# Mutating a nanobody against a helix-turn-helix domain-containing protein

The surface covered by this nanobody was a largely helical patch of its target, a helix-turn-helix domain-containing protein. It ran from a short charged helix in the middle of the sequence across the helices and loops near the C-terminus. All structures and outcomes here came from computation rather than measurement, and real binding may differ.

Target sequence: METYNPSTLLDEIQGLREEVRQVADFIKELKREYSVLEEKIELNSSDVMRLLGISKASLARWRDANAVPYRYVSCNHVLYPFKGLYIAVKSGRVTFKGFRRIEALQRLNAYKDGILKGYLGEDAQNLFEEL

Starting nanobody: QVQLAESGGGLVQAGGSLRLSCAASGRTSLILGMGWFRQAPGKERDFVAGIFWSNGNTYYADSVKGRFTITRDNYKNTLYLQMDSLKPEDTAVYYCKGLVFNLDEVRLEGVWGQGTLVTVSS

Here is the predicted structure of the unmutated complex.
């Protein structure tokens, strides 16, 4: 004999709502953590040149014009915050040939995503084994 | 462009110790982590130990926990594997592997060293 029990169904619905809330809270915390890590990403000069396909002279010109953020670690070692570099490319503050701007943005995003995988370290053994 | 070179392999008696080294050269700023694998004759290449640069966490295969210790020298861009209490079962070619961001392909990829032979006699 089948019986319908509204209070059992209500209990199941309430349990599901709590599970959804827990997942939502977890996702919110992950997004905050991801944002904090992204702000810490910095690139050296040679990586910027290769990633964006620009010359040493062009990168120096960008620094001289204050078109990109940068900081010296030592007299021969410059670091470029990822976020500021990305904004400079996206906004058009730096000069690119033809359609290179779109490709540069795609490459910067892929770099960020790759670096953040290493930072989070969640699937470390799987990364070693699969790659 | 990252190149890895292993050294430190050789012949050792059971119960002995060896220290393997893996020197990284080239664009080492692109290395996100490094680790060791080993391949015994007629077997598949198995994970041994790894370390990520970002969080410094170390990971070990169950078969080597408590006996092997992975460390890095940040200054020299060198990875070490200290192998203690060696058993004949540890006999294998040991390979260094780097998790490296490829700027040309814009993706993570694995880079392997040439391998170093470790033989543990009974």

Residues are numbered sequentially along each chain, without an antibody numbering scheme. Mutations always refer to the nanobody, whose three binding loops are CDR1, CDR2 and CDR3. Each mutant was made from the best design so far and compared with it.

## D104G

Next to the starting design, the D104G mutant was predicted to bind worse. In CDR3, D104 had formed a salt bridge with target R50. Glycine removed the charge and probably loosened the loop, and the mutant could not be placed reliably on the target. It was dropped.

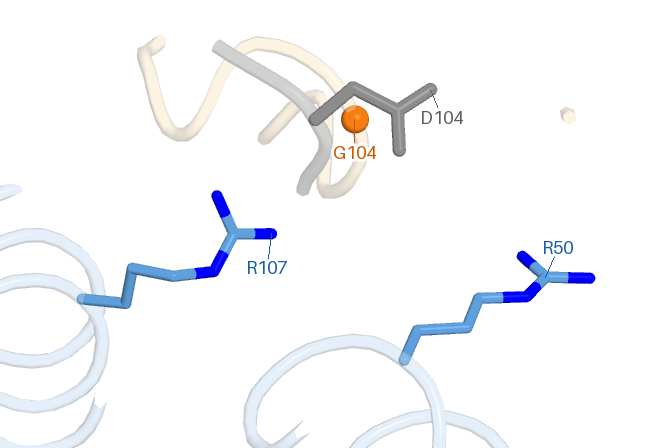
D104G near target R50 and R107, with the old side chain in gray, the new one in orange and target residues in blue. Only one of the repeated predictions is pictured each time, with dashes for its possible hydrogen bonds; the text counts only contacts that most of the models share.

## D104W

Predicted binding after D104W was much weaker. Tryptophan offered a large ring in place of the charge that had paired with target R50, and again no dependable complex emerged. Since a tiny and a bulky replacement both lost ground, the acidic group was probably what mattered. D104 stayed.

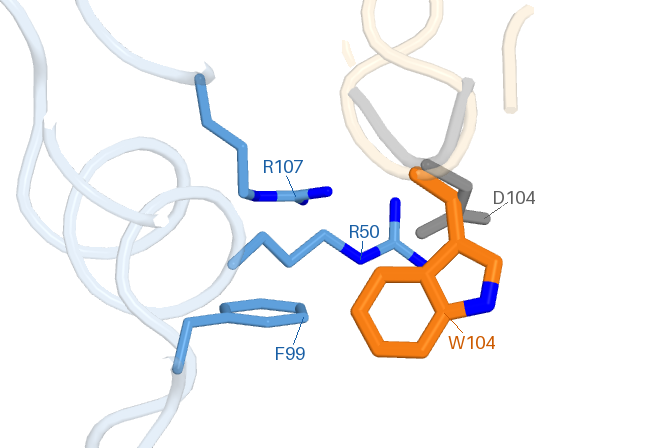
D104W beside target R50, F99 and R107.

## S29H and F52L

The S29H/F52L mutant behaved as an improved binder in the model. In CDR1, S29 had hydrogen-bonded to target D47. Histidine kept that bond, packed against D47 and added a hydrogen bond to target N44. In CDR2, leucine rested on target A124, as phenylalanine had.

The longer polar reach of histidine was a plausible source of the gain, but neither mutation was tested alone. Both were carried forward.

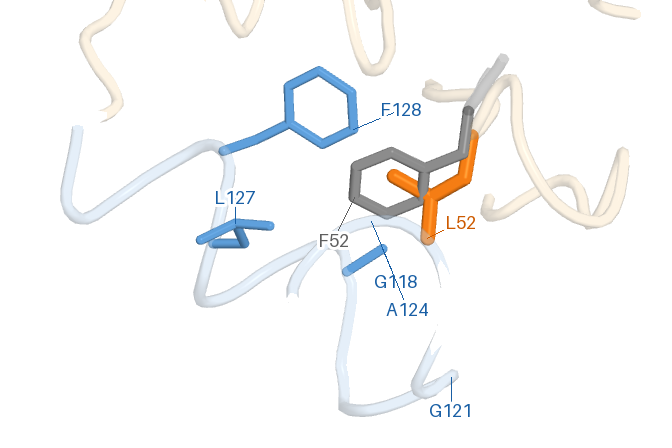
F52L among target G118, A124, L127 and F128.

## G110Q

The predicted effect of G110Q on binding was about neutral. G110 in CDR3 had only grazed target L131, whereas glutamine packed against it and hydrogen-bonded to its backbone. Nanobody L32 also reached target G118. However, nanobody K97 lost its own bond to L131, and nanobody F37 left target E129. The new contacts seemed merely to replace old ones, and glycine was retained.

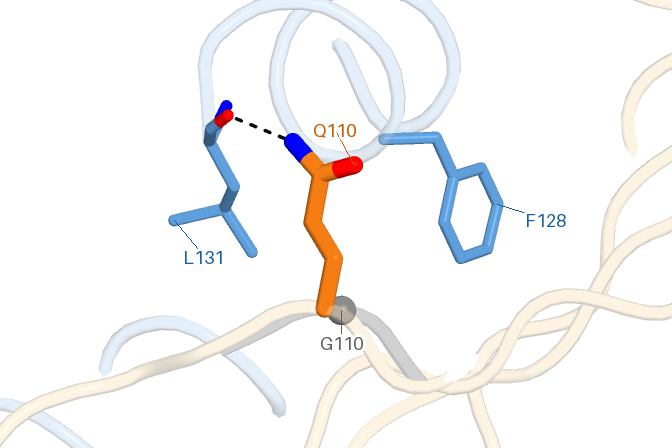
G110Q next to target F128 and L131.

## F101Y

The computed verdict on F101Y was strongly detrimental. F101 in CDR3 had lain against target A110, Y111 and G114, where small side chains let a ring approach the helix closely. Tyrosine added only a hydroxyl, yet no reliable binding arrangement was found. That snug, largely nonpolar spot may have suited the extra polar group poorly. The mutation was discarded.

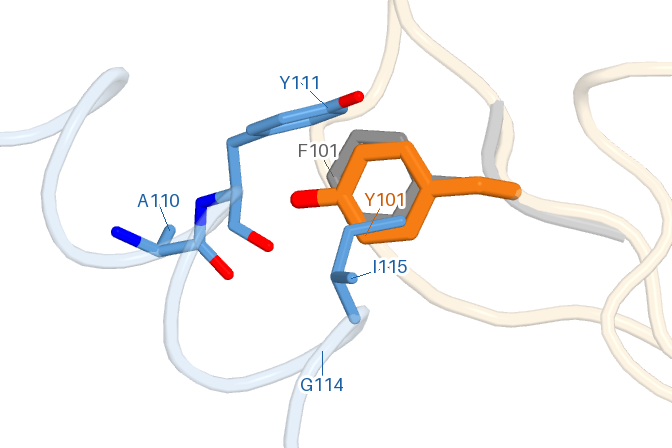
F101Y against target A110, Y111, G114 and I115.

## F101W

With F101W, interaction with the target was expected to be heavily disfavored. Tryptophan kept the contacts with target Y111 and G114 but exchanged A110 for I115. Nearby, the backbone of nanobody D104 bonded to target R107, and nanobody V106 met target Y111. These additions did not compensate, perhaps because the larger ring sat differently on the helix. The mutant was set aside.

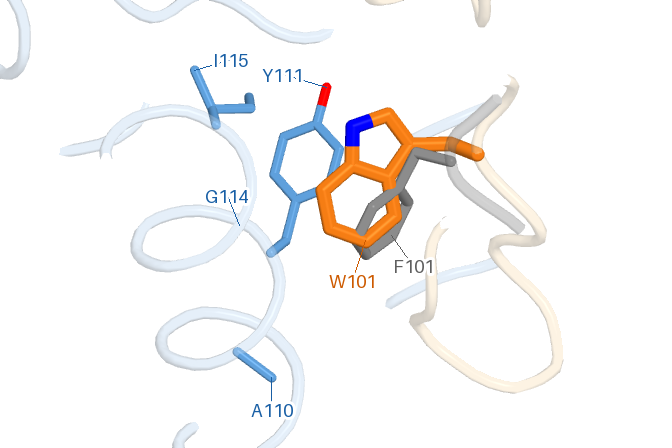
F101W against target A110, Y111, G114 and I115.

## F101L

Next to the best design so far, the F101L mutant was predicted to bind far worse. Leucine was still hydrophobic but lacked the flat ring that had covered target A110, Y111 and G114, and the complex became uncertain. The site appeared to select for shape as well as nonpolar character, so F101 remained.

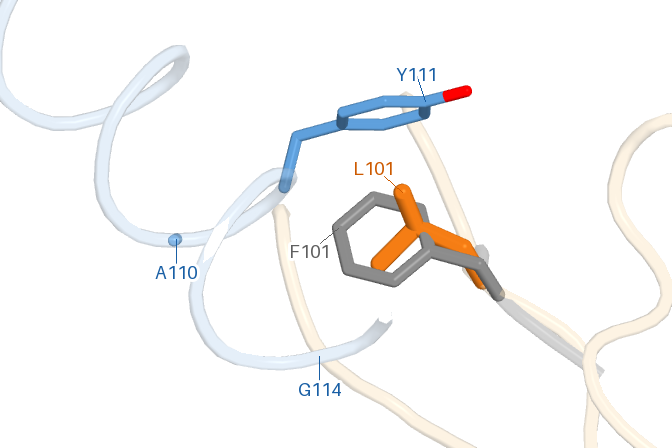
F101L facing target A110, Y111 and G114.

## H29K and L32M

Modelled binding after H29K and L32M was much weaker. In CDR1, H29 had bonded to target N44 and D47, while L32 had packed against target I115. Lysine could in principle pair with D47, and methionine is hydrophobic, but no credible placement resulted. The greater flexibility of both side chains may have been costly, although their effects could not be separated. Neither was kept.

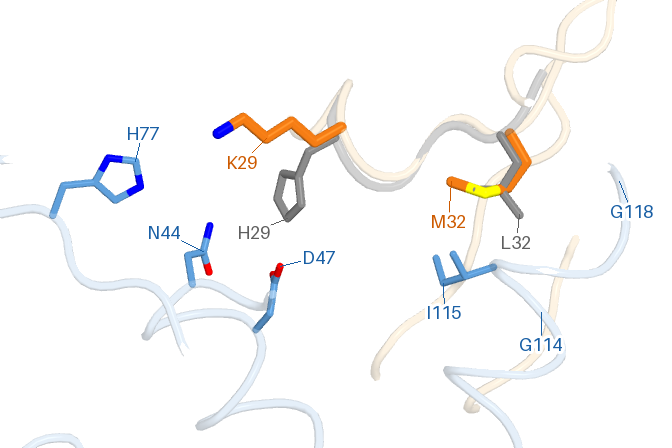
H29K and L32M with target N44, D47, H77 and I115.

## G50T and L108F

The G50T/L108F mutant was modelled as roughly equivalent to the best design so far. In CDR2, G50 had scarcely reached target F128, while threonine packed against F128 and Q125 and hydrogen-bonded to Q125. In CDR3, L108 had touched target K117, L127 and L131, but phenylalanine met only G114.

Other contacts came and went, including the loss of the bond from nanobody H29 to target N44. Gains and losses may have cancelled, and the pair was not adopted.

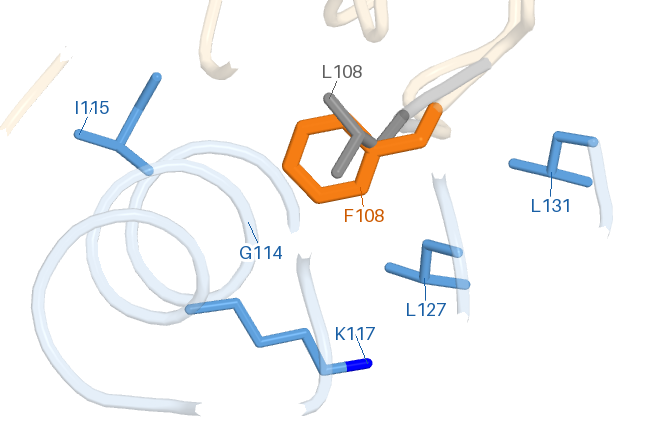
L108F near target G114, K117, L127 and L131.

## L103I

The predicted effect of L103I on binding was favorable. This CDR3 residue packed against target D47, R50, L51 and Y111 both before and after, and its backbone hydrogen bond to target R107 disappeared. The contacts therefore did not explain the gain. Isoleucine branches closer to the backbone and may have fitted or steadied the loop better. L103I joined S29H and F52L in the best design so far.

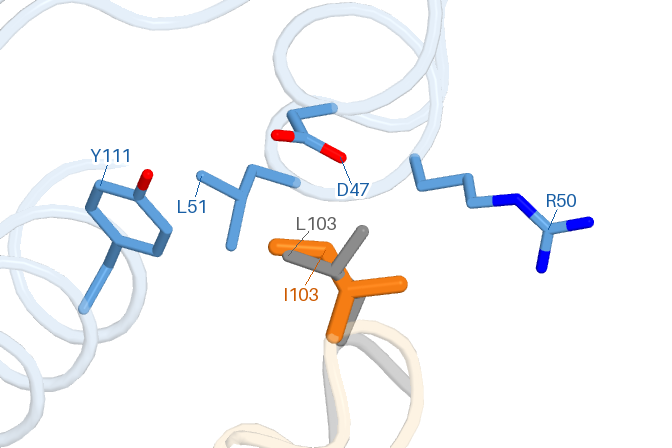
L103I among target D47, R50, L51 and Y111.

## F101A

For F101A, the predicted verdict was severely detrimental. Alanine touched target Y111 and I115 but gave up A110 and G114. CDR1 rearranged as well: H29 packed against target L43, N44 and L79 but lost its bond to N44, R27 lost a bond to target S46, and L32 left target I115. This suggested that the ring helped position the binder beyond its own site. The mutation was dropped.

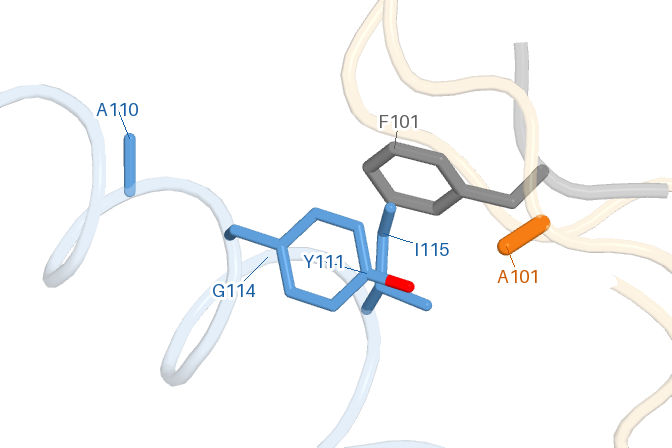
F101A opposite target A110, Y111, G114 and I115.

## G35M and V106W

With G35M and V106W, the interaction was expected to be strongly disfavored. G35 in CDR1 had only brushed target F128, and V106 in CDR3 had packed against target L51, R107 and A110. Both replacements were much larger, and the mutant found no dependable position on the target. Crowding at either site could have been responsible, and both were rejected.

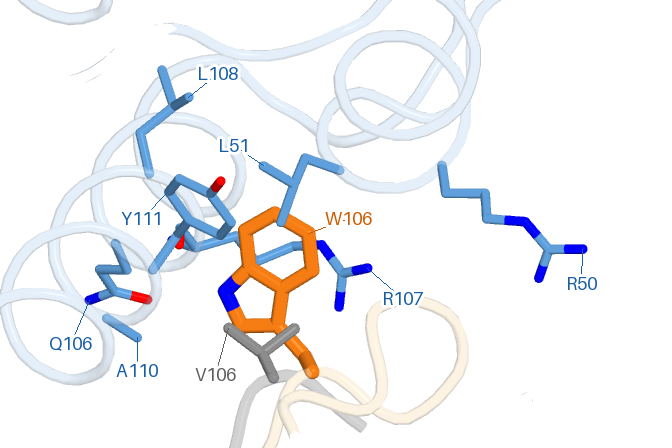
V106W, with the mutant laid onto the earlier design's pose, near target R50, L51, R107 and A110.

## F101Y with I103 in place

Next to the best design so far, which now carried I103, the F101Y mutant was predicted to bind far worse. This time tyrosine could be placed. It packed against target Y111 and G114 and hydrogen-bonded to the backbone of A110 and Y111. Packing on A110 was lost, however, as was the bond from nanobody R27 to target S46. New hydrogen bonds apparently could not replace the fit of phenylalanine, which stayed.

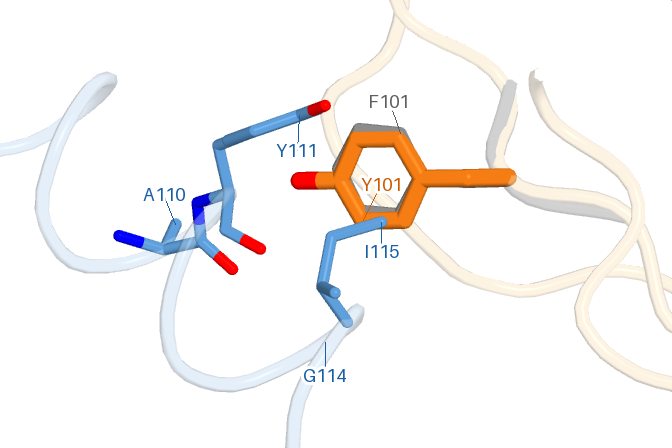
F101Y in the I103 design, beside target A110, Y111, G114 and I115.

## K97D

Computed binding after K97D was much weaker. At the base of CDR3, K97 had hydrogen-bonded to the backbone of target F128 and of L131, the last residue of the chain. Aspartate is shorter, cannot normally donate such bonds and would bring negative charge toward the target's acidic tail. That mismatch may explain why no reliable complex was obtained. Lysine was retained.

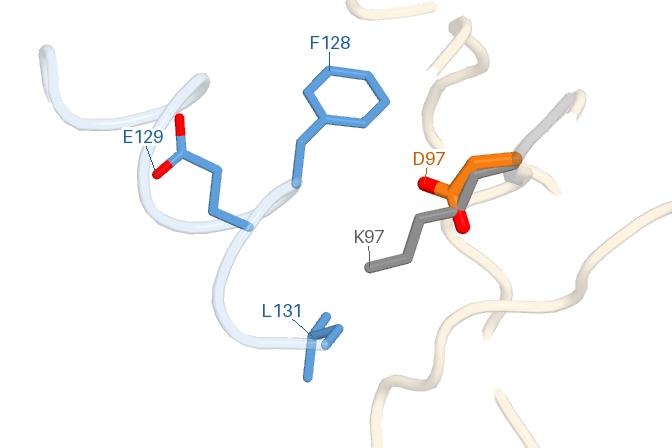
K97D, with the mutant laid onto the earlier design's pose, near target F128, E129 and L131.

## R27S

The R27S mutant behaved in the model much like the best design so far. In CDR1, R27 had bonded to target S46 and formed a salt bridge with D47, but it had also pressed against the positively charged R50. Serine made no lasting contact. Losing attraction and repulsion together may have left the balance unchanged, and the mutation was not carried forward.

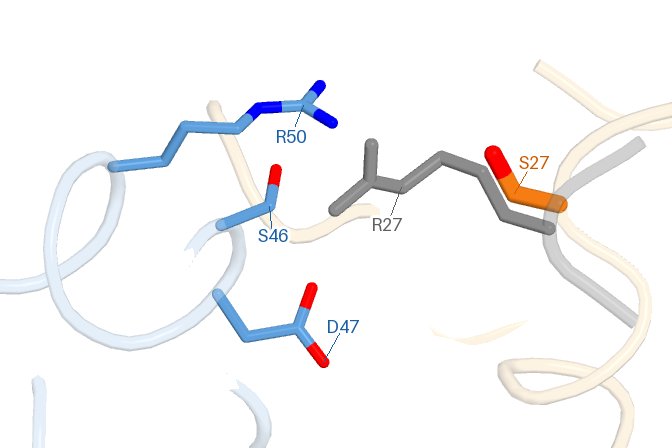
R27S near target S46, D47 and R50.

## L32I

The computed effect of L32I on binding was favorable. Isoleucine packed against target I115, just as leucine had in this CDR1 position. In CDR2, however, L52 gained target L127 and F128, and S54 gained target L116. Nanobody R27 lost its bond to target S46, and nanobody V106 left target L51. The different branching may have settled CDR2 more closely onto the hydrophobic surface. L32I was carried forward.

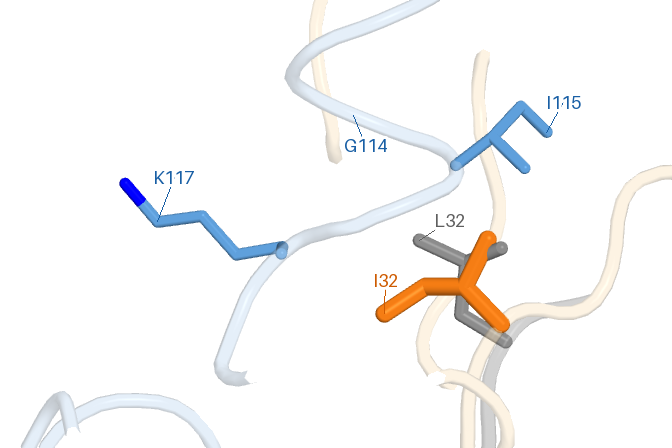
L32I beside target G114, I115 and K117.

## H29N and I103K

The modelled verdict on H29N with I103K was strongly detrimental. H29 had bonded to target D47, and I103 had nestled among target D47, R50, L51 and Y111. The mutant could not be positioned with confidence. Lysine would put a charge into a partly hydrophobic site beside R50, a plausible cause, but the shorter asparagine may also have contributed. Both were discarded.

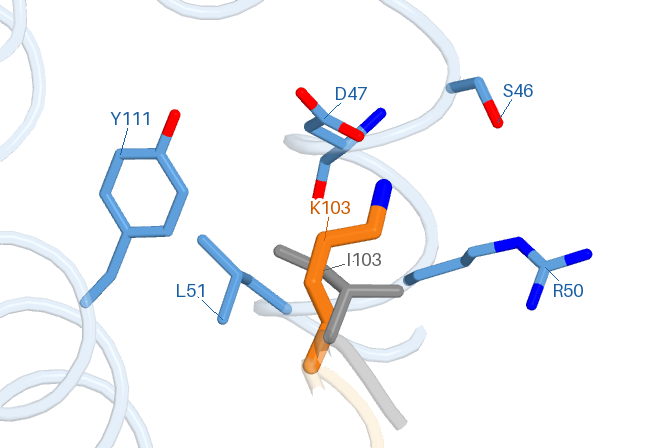
I103K, with the mutant laid onto the earlier design's pose, among target D47, R50, L51 and Y111.

## Y59W and V106I

With Y59W and V106I, the interaction was expected to be disfavored. In CDR2, Y59 had rested on target A124, whereas tryptophan packed against Q125 and F128 and hydrogen-bonded to E129. In CDR3, isoleucine added target A110 to valine's contact with R107.

Despite these and other gains, nanobody F37, F47 and L52 lost contact with target E129, Q125 and L127, respectively. The added bulk may have disturbed existing packing, though neither mutation was isolated. The pair was not kept.

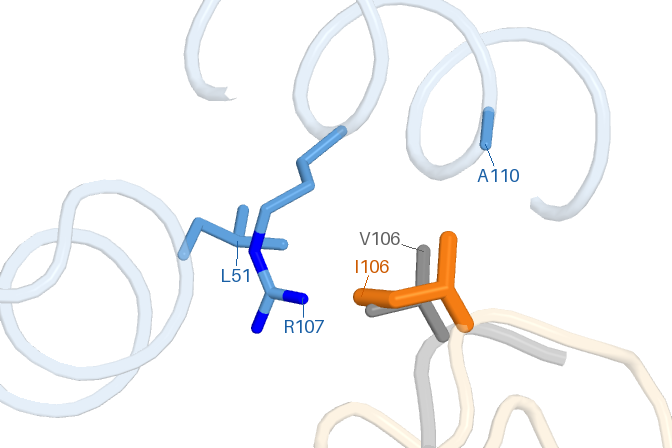
V106I near target L51, R107 and A110.

## The final design

The best design overall carried S29H, L32I, F52L and L103I. It was predicted to bind far better than the starting nanobody, and its interface was modelled with confidence.

Final nanobody: QVQLAESGGGLVQAGGSLRLSCAASGRTHLIIGMGWFRQAPGKERDFVAGILWSNGNTYYADSVKGRFTITRDNYKNTLYLQMDSLKPEDTAVYYCKGLVFNIDEVRLEGVWGQGTLVTVSS

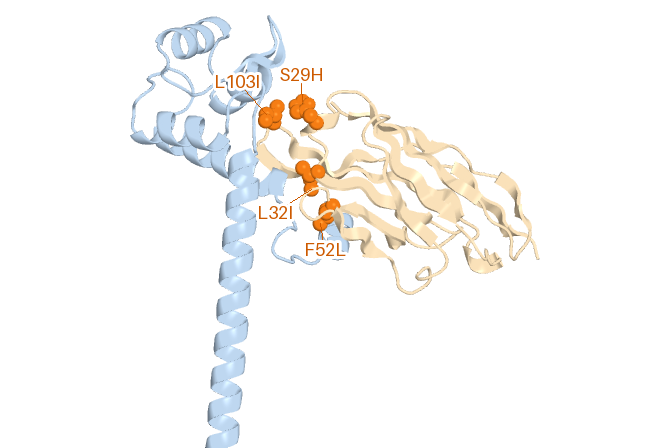
The whole final complex, with the target in pale blue, the nanobody in pale orange and the side chains that differ from the start as orange spheres.

## What this target wants from a binder

The predictions favored an interface built around CDR3. Nanobody position 101 needed phenylalanine against target A110, Y111 and G114, since smaller, larger and more polar replacements all fared far worse. Position 104 was best left acidic, opposite target R50, and position 97 as a lysine donating hydrogen bonds to the target's C-terminal backbone.

Isoleucine was preferred over leucine at position 103, beside target L51 and Y111, and at position 32, against target I115. Histidine at 29, facing target D47, and leucine at 52 were favored as a pair. Nanobody F37, F47, L52 and L99 supplied hydrophobic cover around target F128, while positions 27 and 110 tolerated the changes tried.

The predictions argued against altering F101, removing the charge at 104 or reversing it at 97. They also cautioned, from paired mutations only, against lysine at 29 or 103 and extra bulk at 35, 59 or 106. Additional contacts alone were a poor guide, and small changes in shape that preserved the existing chemistry at positions 32 and 103 were the clearest predicted gains.